# Side-chain choices in a minibinder for a CENP-V/GFA protein

The target is a bacterial CENP-V/GFA domain-containing protein, or possibly one domain of it. Its binding site combines strands bearing small hydrophobic and aromatic side chains with loops that carry many polar and charged ones.

Target sequence: MASGGCLCGRVTYETEAPLRDVVFCHCEQCRRQTGLYYAATAAPWDSLKITGQDDLRWYAASGFAHRGFCGTCGSALFWKPNDHPHVAILAGSLDETTTLKASCHIFTEQRPGYYGIEDGLPQFQRDHPGLPVDAG

The binder is a 73-residue miniprotein with three helices.

Starting sequence: GGKTIRAEDLSPEERAQIERDLEEMFYIFSIFSSYGMSEEEMRKLFLNMFDKVHPGFDREYVNRYIDRERARQ

Modelled complex:
């Protein structure tokens, strides 16, 4: 059982499903929403029991995903790909975090200059379109 | 009805957007790869989600992209 919510307590959630290890996303959308990177755990969408749905707002950040946040206090809570059976949950919104583990960093090519990554976890950029394999 | 929209028929700008969207979609699926979906289920969902944003786009192009990215590394 895991639970969490927004800063003001108007939106809360719980799930009985195990949480995925945390992935750190350094993309621009994650930066604009958080000021840093998005520390994403995840659970099956149909396992989430959400209270305070009237305060939960969704922003369509792209044609493929929505970002959930509290309309009262602004806390970011969810990143939900359209039609995908899973939802990413901002790990900082959890009530208990001591058993959560980090696994890797993604989109590190978009990382801003005001912080570094020093934890030794795997880092993934994205391939540049059109670069030849073994072009030397 | 409509015909399949092929990458070679798109402008350079449109083709670049296709590639960025494919990258985002592949990223989404890599984030959730540990949740026990079969390869077939993942591919079907990928194709259907992409088609909602780019209706009628060449599904074989998308399949080749998925195959190429899965073979990397």
């Amino acid at each position: 059982m895991a639970s969490g919510g927004c800063l003001c307590g108007r939106v809360t959630y719980e799930t009985e499903a195990p949480l995925r290890d945390v992935v750190f996303c350094h993309c621009e959308q994650c930066r604009r929403q958080t000021g840093l990177y998005y520390a994403a755990t995840a659970a099956p969408w149909d396992s989430l029991k959400i209270t305070g749905q009237d305060d939960l707002r969704w922003y369509a950040a792209s044609g493929f995903a929505h970002r959930g946040f509290c309309g009262t206090c602004g806390s970011a809570l969810f990143w939900k790909p359209n039609d995908h059976p899973h939802v990413a949950i901002l790990a900082g919104s959890l009530d208990e975090t001591t058993t959560l583990k980090a696994s890797c960093h993604i989109f590190t090519e978009q990382r801003p200059g005001y912080y570094g990554i020093e934890d030794g976890l795997p880092q993934f950029q994205r391939d540049h379109p059109g670069l030849p394999v073994d072009a030397g | 009805g409509g015909k399949t929209i092929r990458a070679e028929d798109l402008s350079p700008e449109e083709r670049a957007q296709i590639e960025r969207d494919l990258e985002e979609m592949f990223y989404i699926f890599s984030i959730f790869s540990s949740y026990g979906m079969s390869e077939e289920e993942m591919r079907k969902l990928f194709l259907n989600m992409f088609d909602k944003v780019h209706p009628g786009f060449d599904r074989e192009y998308v399949n080749r992209y998925i195959d190429r990215e899965r073979a990397r590394q």

All structures and binding effects here are computed, and however plausible they seem, none is measured. Each step mutates the binder and compares the variant with the running best, initially the starting design.

## Step 1: M49F

Problem: What happens when methionine becomes phenylalanine in helix 2?

Solution: M49F is predicted to be damaging. Binder M49 rests against target loop residues N82 and D83, while the variant has no reliable pose. A rigid ring may fit this polar loop less easily than a flexible chain.

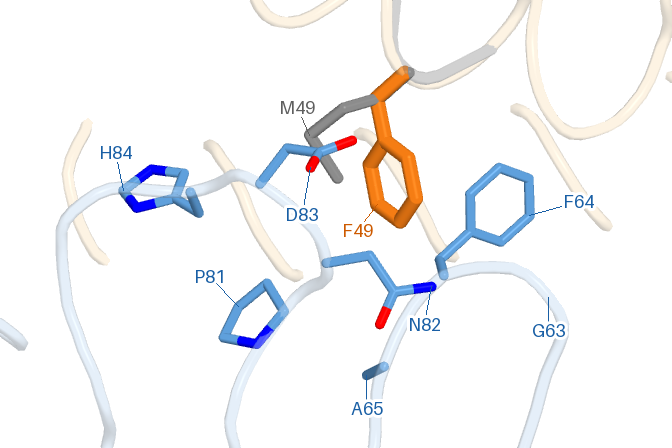
M49F overlaid on the earlier pose, with the old side chain gray, the new one orange and target residues, including N82 and D83, blue. Here and below, any dashes link polar atoms that lie close in one sampled model; only those that persist from model to model count as bonds in the text.

## Step 2: V53T

Problem: How does threonine compare with valine in helix 2?

Solution: With V53T, predicted affinity decreases. Binder V53 packs against target G63 and F64, and the variant's placement is uncertain. Threonine has a similar shape but trades a methyl for a hydroxyl, suggesting that this contact favors a nonpolar surface.

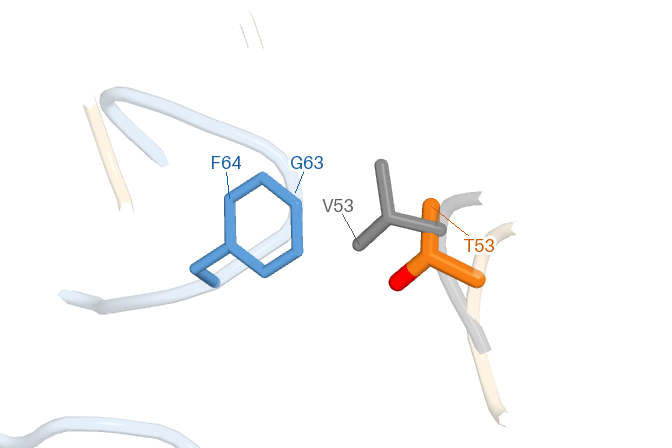
V53T beside target G63 and F64.

## Step 3: I31V+Y35W

Problem: What follows from shrinking one helix 1 side chain and enlarging another?

Solution: I31V+Y35W is predicted to be tolerated, with no clear gain, so the running best stays. Binder V31 keeps the backbone hydrogen bond to target R20 and contact with W79, but loses I106. Binder W35 touches the same residues as tyrosine, without its hydrogen bonds to the target backbone at R20, A42 and A43. Those bonds may be dispensable, or other changes may offset their loss.

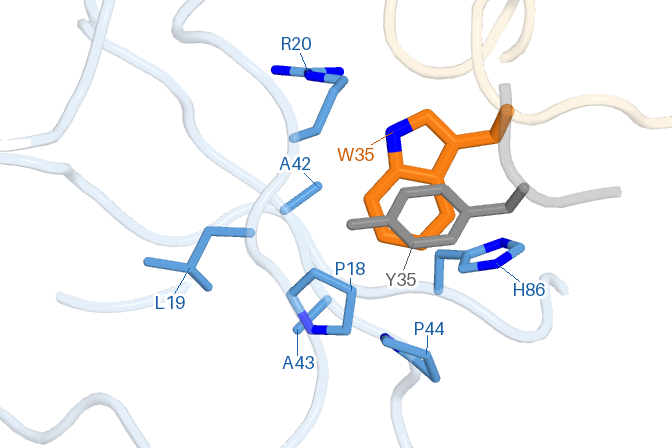
Y35W among target R20, A42, A43, P44 and H86.

## Step 4: K52Y

Problem: How does tyrosine fare in place of a helix 2 lysine?

Solution: K52Y is computed to be unfavorable. Binder K52 forms a salt bridge with target D83, which neutral tyrosine cannot do. Losing that charge pair is a likely cause, though no dependable pose is available to show it.

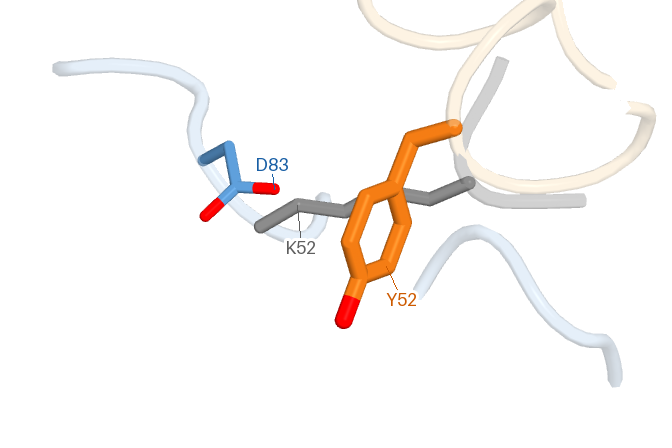
K52Y near target D83.

## Step 5: F29Y+V53K

Problem: What comes of adding a hydroxyl in helix 1 and a positive charge in helix 2?

Solution: The F29Y+V53K variant is predicted to bind more weakly, and its pose is unresolved. Binder F29 lies against target H84, and binder V53 against target G63 and F64. Both mutations bring polar groups to packing contacts, so either could be responsible.

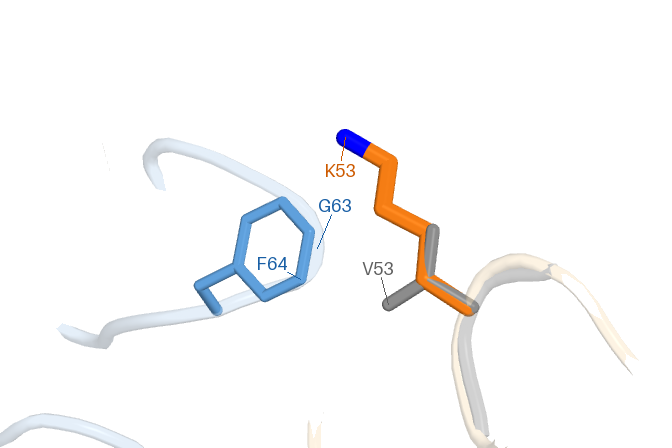
V53K overlaid on the earlier pose, beside target G63 and F64.

## Step 6: M25L

Problem: Does exchanging methionine for leucine in helix 1 matter?

Solution: M25L is predicted to be advantageous and enters the running best. Both side chains pack against target F64, so the contacts alone do not explain the gain. Leucine is less flexible and may give up less freedom on settling against the ring.

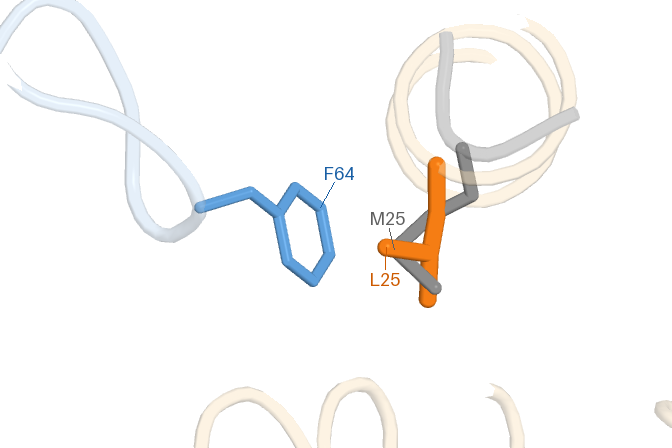
M25L beside target F64.

## Step 7: F29L

Problem: What does leucine do one helical turn further along?

Solution: Predicted affinity decreases with F29L. Binder F29 packs against target H84, which leucine only grazes. The binder shifts: its S30 gains a hydrogen bond to target D127, while its Y27 and M37 lose target W79 and P85, respectively. The reach and flat face of phenylalanine probably suit the histidine better.

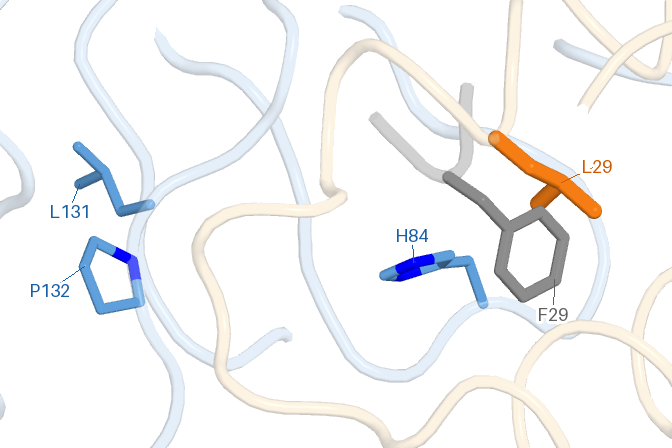
F29L with target H84, L131 and P132.

## Step 8: Y27E+M49Y

Problem: How do a glutamate in helix 1 and a tyrosine in helix 2 fare together?

Solution: Y27E+M49Y is predicted to be severely damaging. In the running best, Y27 touches target W79, F107 and D127, and binder M49 touches target D83. The variant cannot be placed with confidence. Glutamate might be repelled by target D127, and a ring at binder position 49 may repeat the difficulty of step 1.

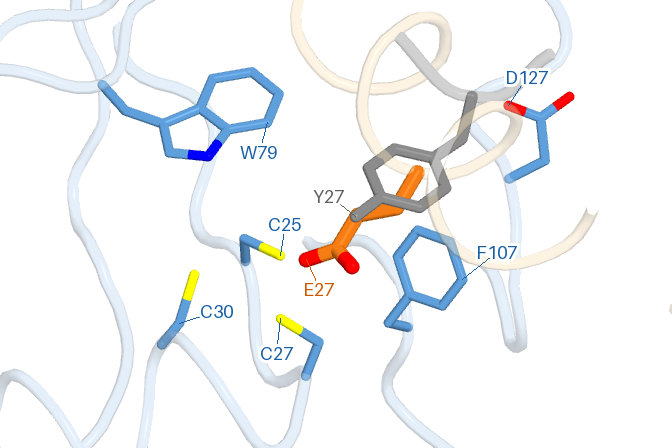
Y27E near target W79, F107 and D127.

## Step 9: S33L

Problem: What is the effect of turning a helix 1 serine into leucine?

Solution: S33L is computed to be unfavorable. Binder S33 only brushes target L131, and leucine makes similarly faint contact with target H128, while binder Y27 loses target D127. The added hydrophobic bulk seems to find nothing to fill.

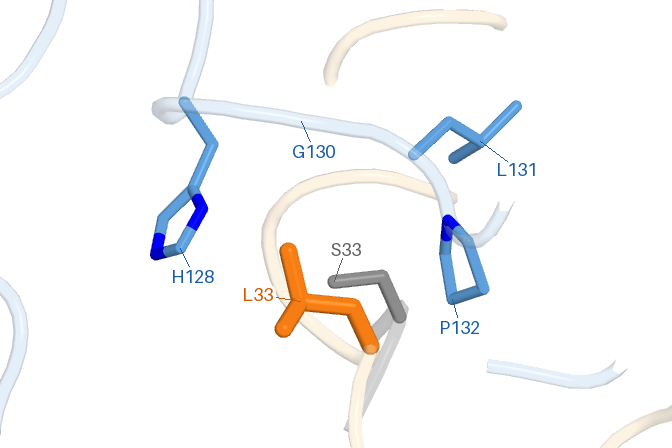
S33L beside target H128, G130, L131 and P132.

## Step 10: F32I+K52F

Problem: What if helix 1 gives up a ring and helix 2 acquires one?

Solution: Predicted affinity decreases sharply with F32I+K52F, and no trustworthy pose emerges. Binder F32 nestles among target A42, W79, P81, H84, H86 and V87, a pocket that isoleucine may underfill. K52F also removes the charge that pairs with target D83. The two costs cannot be separated here.

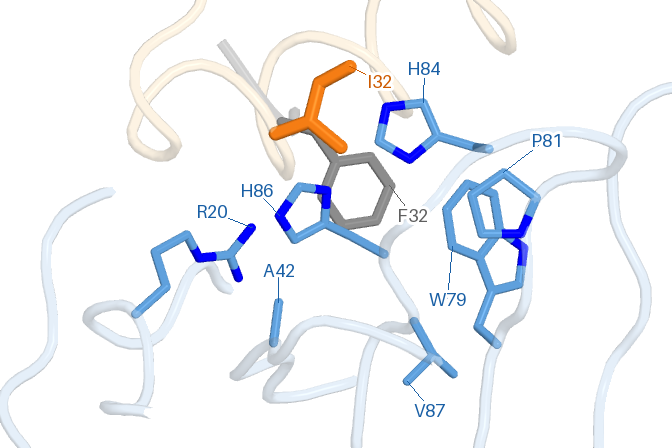
F32I among target A42, W79, P81, H84, H86 and V87.

## Step 11: Y27N+F29Y

Problem: How does helix 1 respond to two more polar side chains?

Solution: The Y27N+F29Y variant is predicted to bind much more weakly, with an uncertain placement. Asparagine may forfeit the packing of binder Y27 against target W79 and F107, while the new hydroxyl at binder position 29 may fit poorly near target H84. Neither explanation is tested alone.

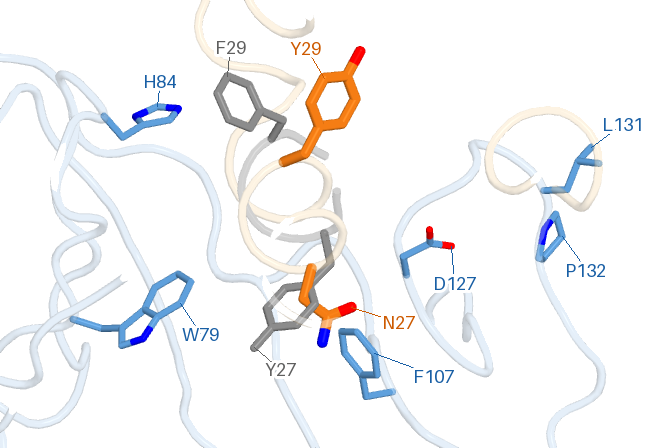
Y27N+F29Y with target W79, H84, F107 and D127.

## Step 12: I31F+Y35F

Problem: What happens with phenylalanine at both of these helix 1 positions?

Solution: I31F+Y35F is computed to be strongly favorable, and both mutations join M25L in the running best. Binder I31 packs against target W79 alone, whereas F31 also reaches target R20, V23, A40, A88 and I106, keeping its backbone hydrogen bond to R20. Binder F35 retains tyrosine's packing but gives up hydrogen bonds to the target backbone at A42 and A43. Elsewhere, binder M37 meets target P132, and binder E39 gains a backbone hydrogen bond to target D134.

Fuller coverage of the hydrophobic strand surface by binder F31 is a plausible explanation, although the gain belongs to the pair.

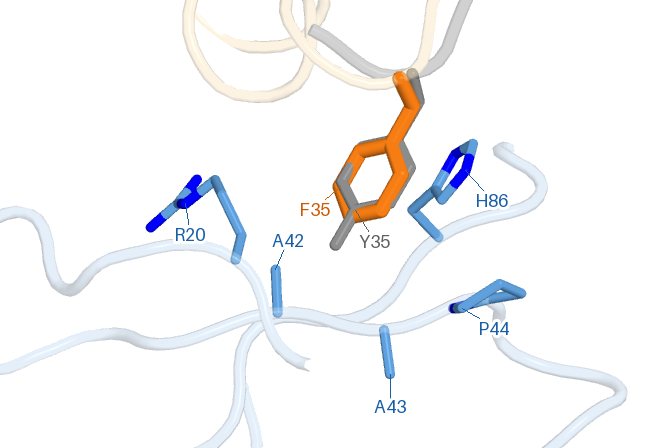
Y35F among target R20, A42, A43, P44 and H86.

## Step 13: F29Y+V53E

Problem: How does tyrosine in helix 1 combine with a negative charge in helix 2?

Solution: F29Y+V53E is predicted to be highly damaging, and the pose shifts. Binder F29 touches target H84 and L131, but tyrosine holds no lasting contact. Binder E53 keeps target F64 and loses G63. A new salt bridge between binder E69 and target R126 apparently cannot compensate. The result fits a preference for nonpolar side chains at both positions.

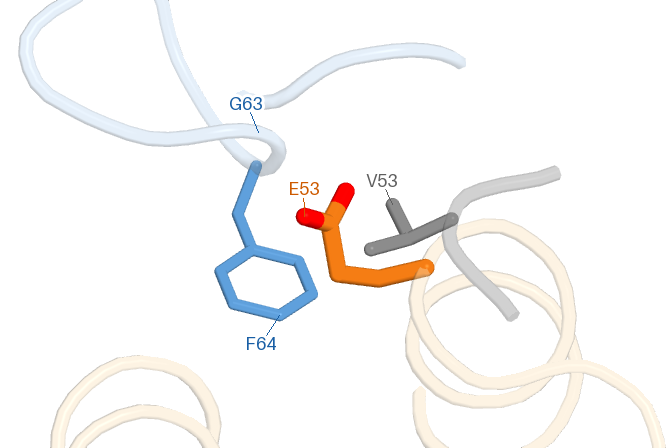
V53E beside target G63 and F64.

## Step 14: D21V+M49Y

Problem: What results from valine in helix 1 together with tyrosine in helix 2?

Solution: With D21V+M49Y, predicted affinity decreases greatly. Binder D21 lies against target F64 and binder M49 against target D83; the variant's contacts are unresolved. Valine is a relatively poor helix former, and every aromatic tried at binder position 49 accompanies a predicted loss, so both mutations may contribute.

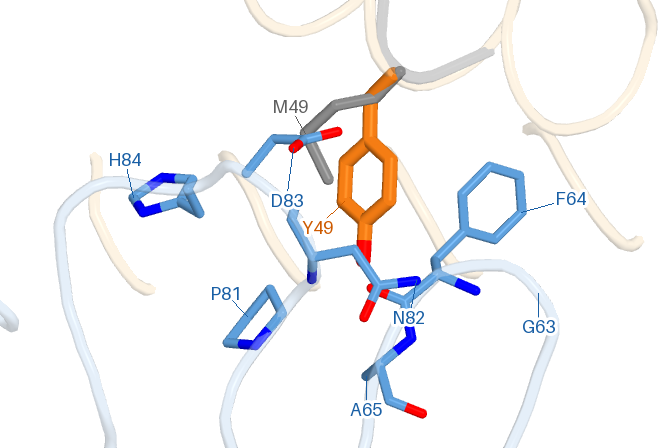
M49Y overlaid on the earlier pose, near target F64, N82 and D83.

## Step 15: F26A+Y27S

Problem: What if two neighboring rings in helix 1 become small side chains?

Solution: The F26A+Y27S variant is predicted to bind more tightly and becomes the running best. Binder A26 only skims target D127 and L131, where F26 packs. Binder S27 keeps target F107 but lets go of W79, I106 and D127. Meanwhile, binder S30 gains target D127 and G130, and binder E69 gains target L131, although binder M37 loses target P132.

Removing bulk may let this target loop settle closer to helix 1. Tyrosine at binder position 27 thus appears dispensable, at least alongside F26A.

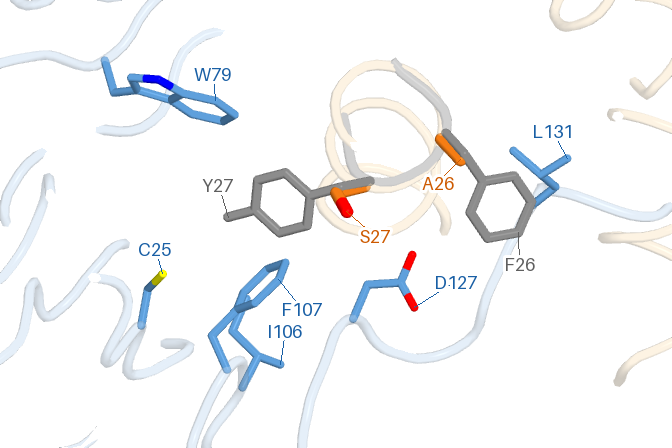
F26A+Y27S with target W79, I106, F107, D127 and L131.

## Step 16: I66L

Problem: Does moving a side-chain branch in helix 3 make a difference?

Solution: I66L is predicted to be roughly neutral and is not carried forward. Binder I66 scarcely reaches target L131, and leucine has no stable target contact, as suits a peripheral position. Elsewhere, binder F35 gains target A135 and binder S30 loses its hold on target D127 and H128, with little net effect.

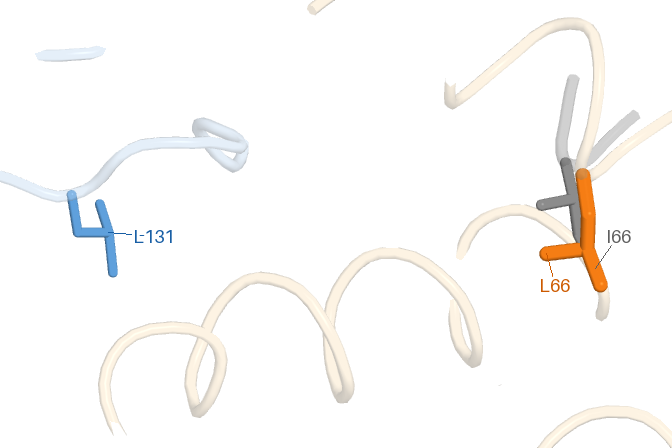
I66L near target L131.

## The resulting design: M25L+F26A+Y27S+I31F+Y35F

The best design overall comes from step 15. It is predicted to bind much more tightly than the start, and its interface is modelled with confidence.

Final sequence: GGKTIRAEDLSPEERAQIERDLEELASIFSFFSSFGMSEEEMRKLFLNMFDKVHPGFDREYVNRYIDRERARQ

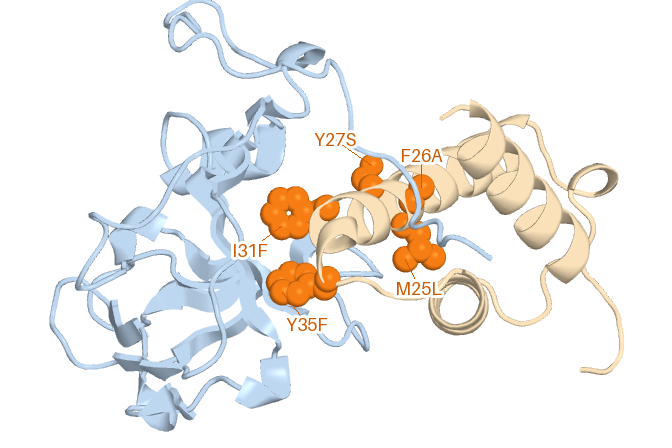
The whole final complex, with the target pale blue, the binder pale orange and the side chains that differ from the start as orange spheres.

## What this target wants from a binder

The predictions favor a hydrophobic, phenylalanine-rich face on helix 1. Binder F31 and F32 cover the strand surface around target W79 and A88, binder F35 lies by target R20 and A42, and binder F29 meets target H84. Target F64 is best served by leucine at binder position 25 and valine at 53, and target D83 by the positive charge of binder K52. Small side chains at binder positions 26 and 27 are favored as a pair, with binder S30 hydrogen-bonding to the target backbone at H128 and G130.

On the binder, the predictions argue against rings at 49 and 52, polar or charged residues at 53, and leucine at 29 or 33. Y27E, Y27N, F29Y, F32I and D21V also warrant caution, though each appears only alongside another mutation.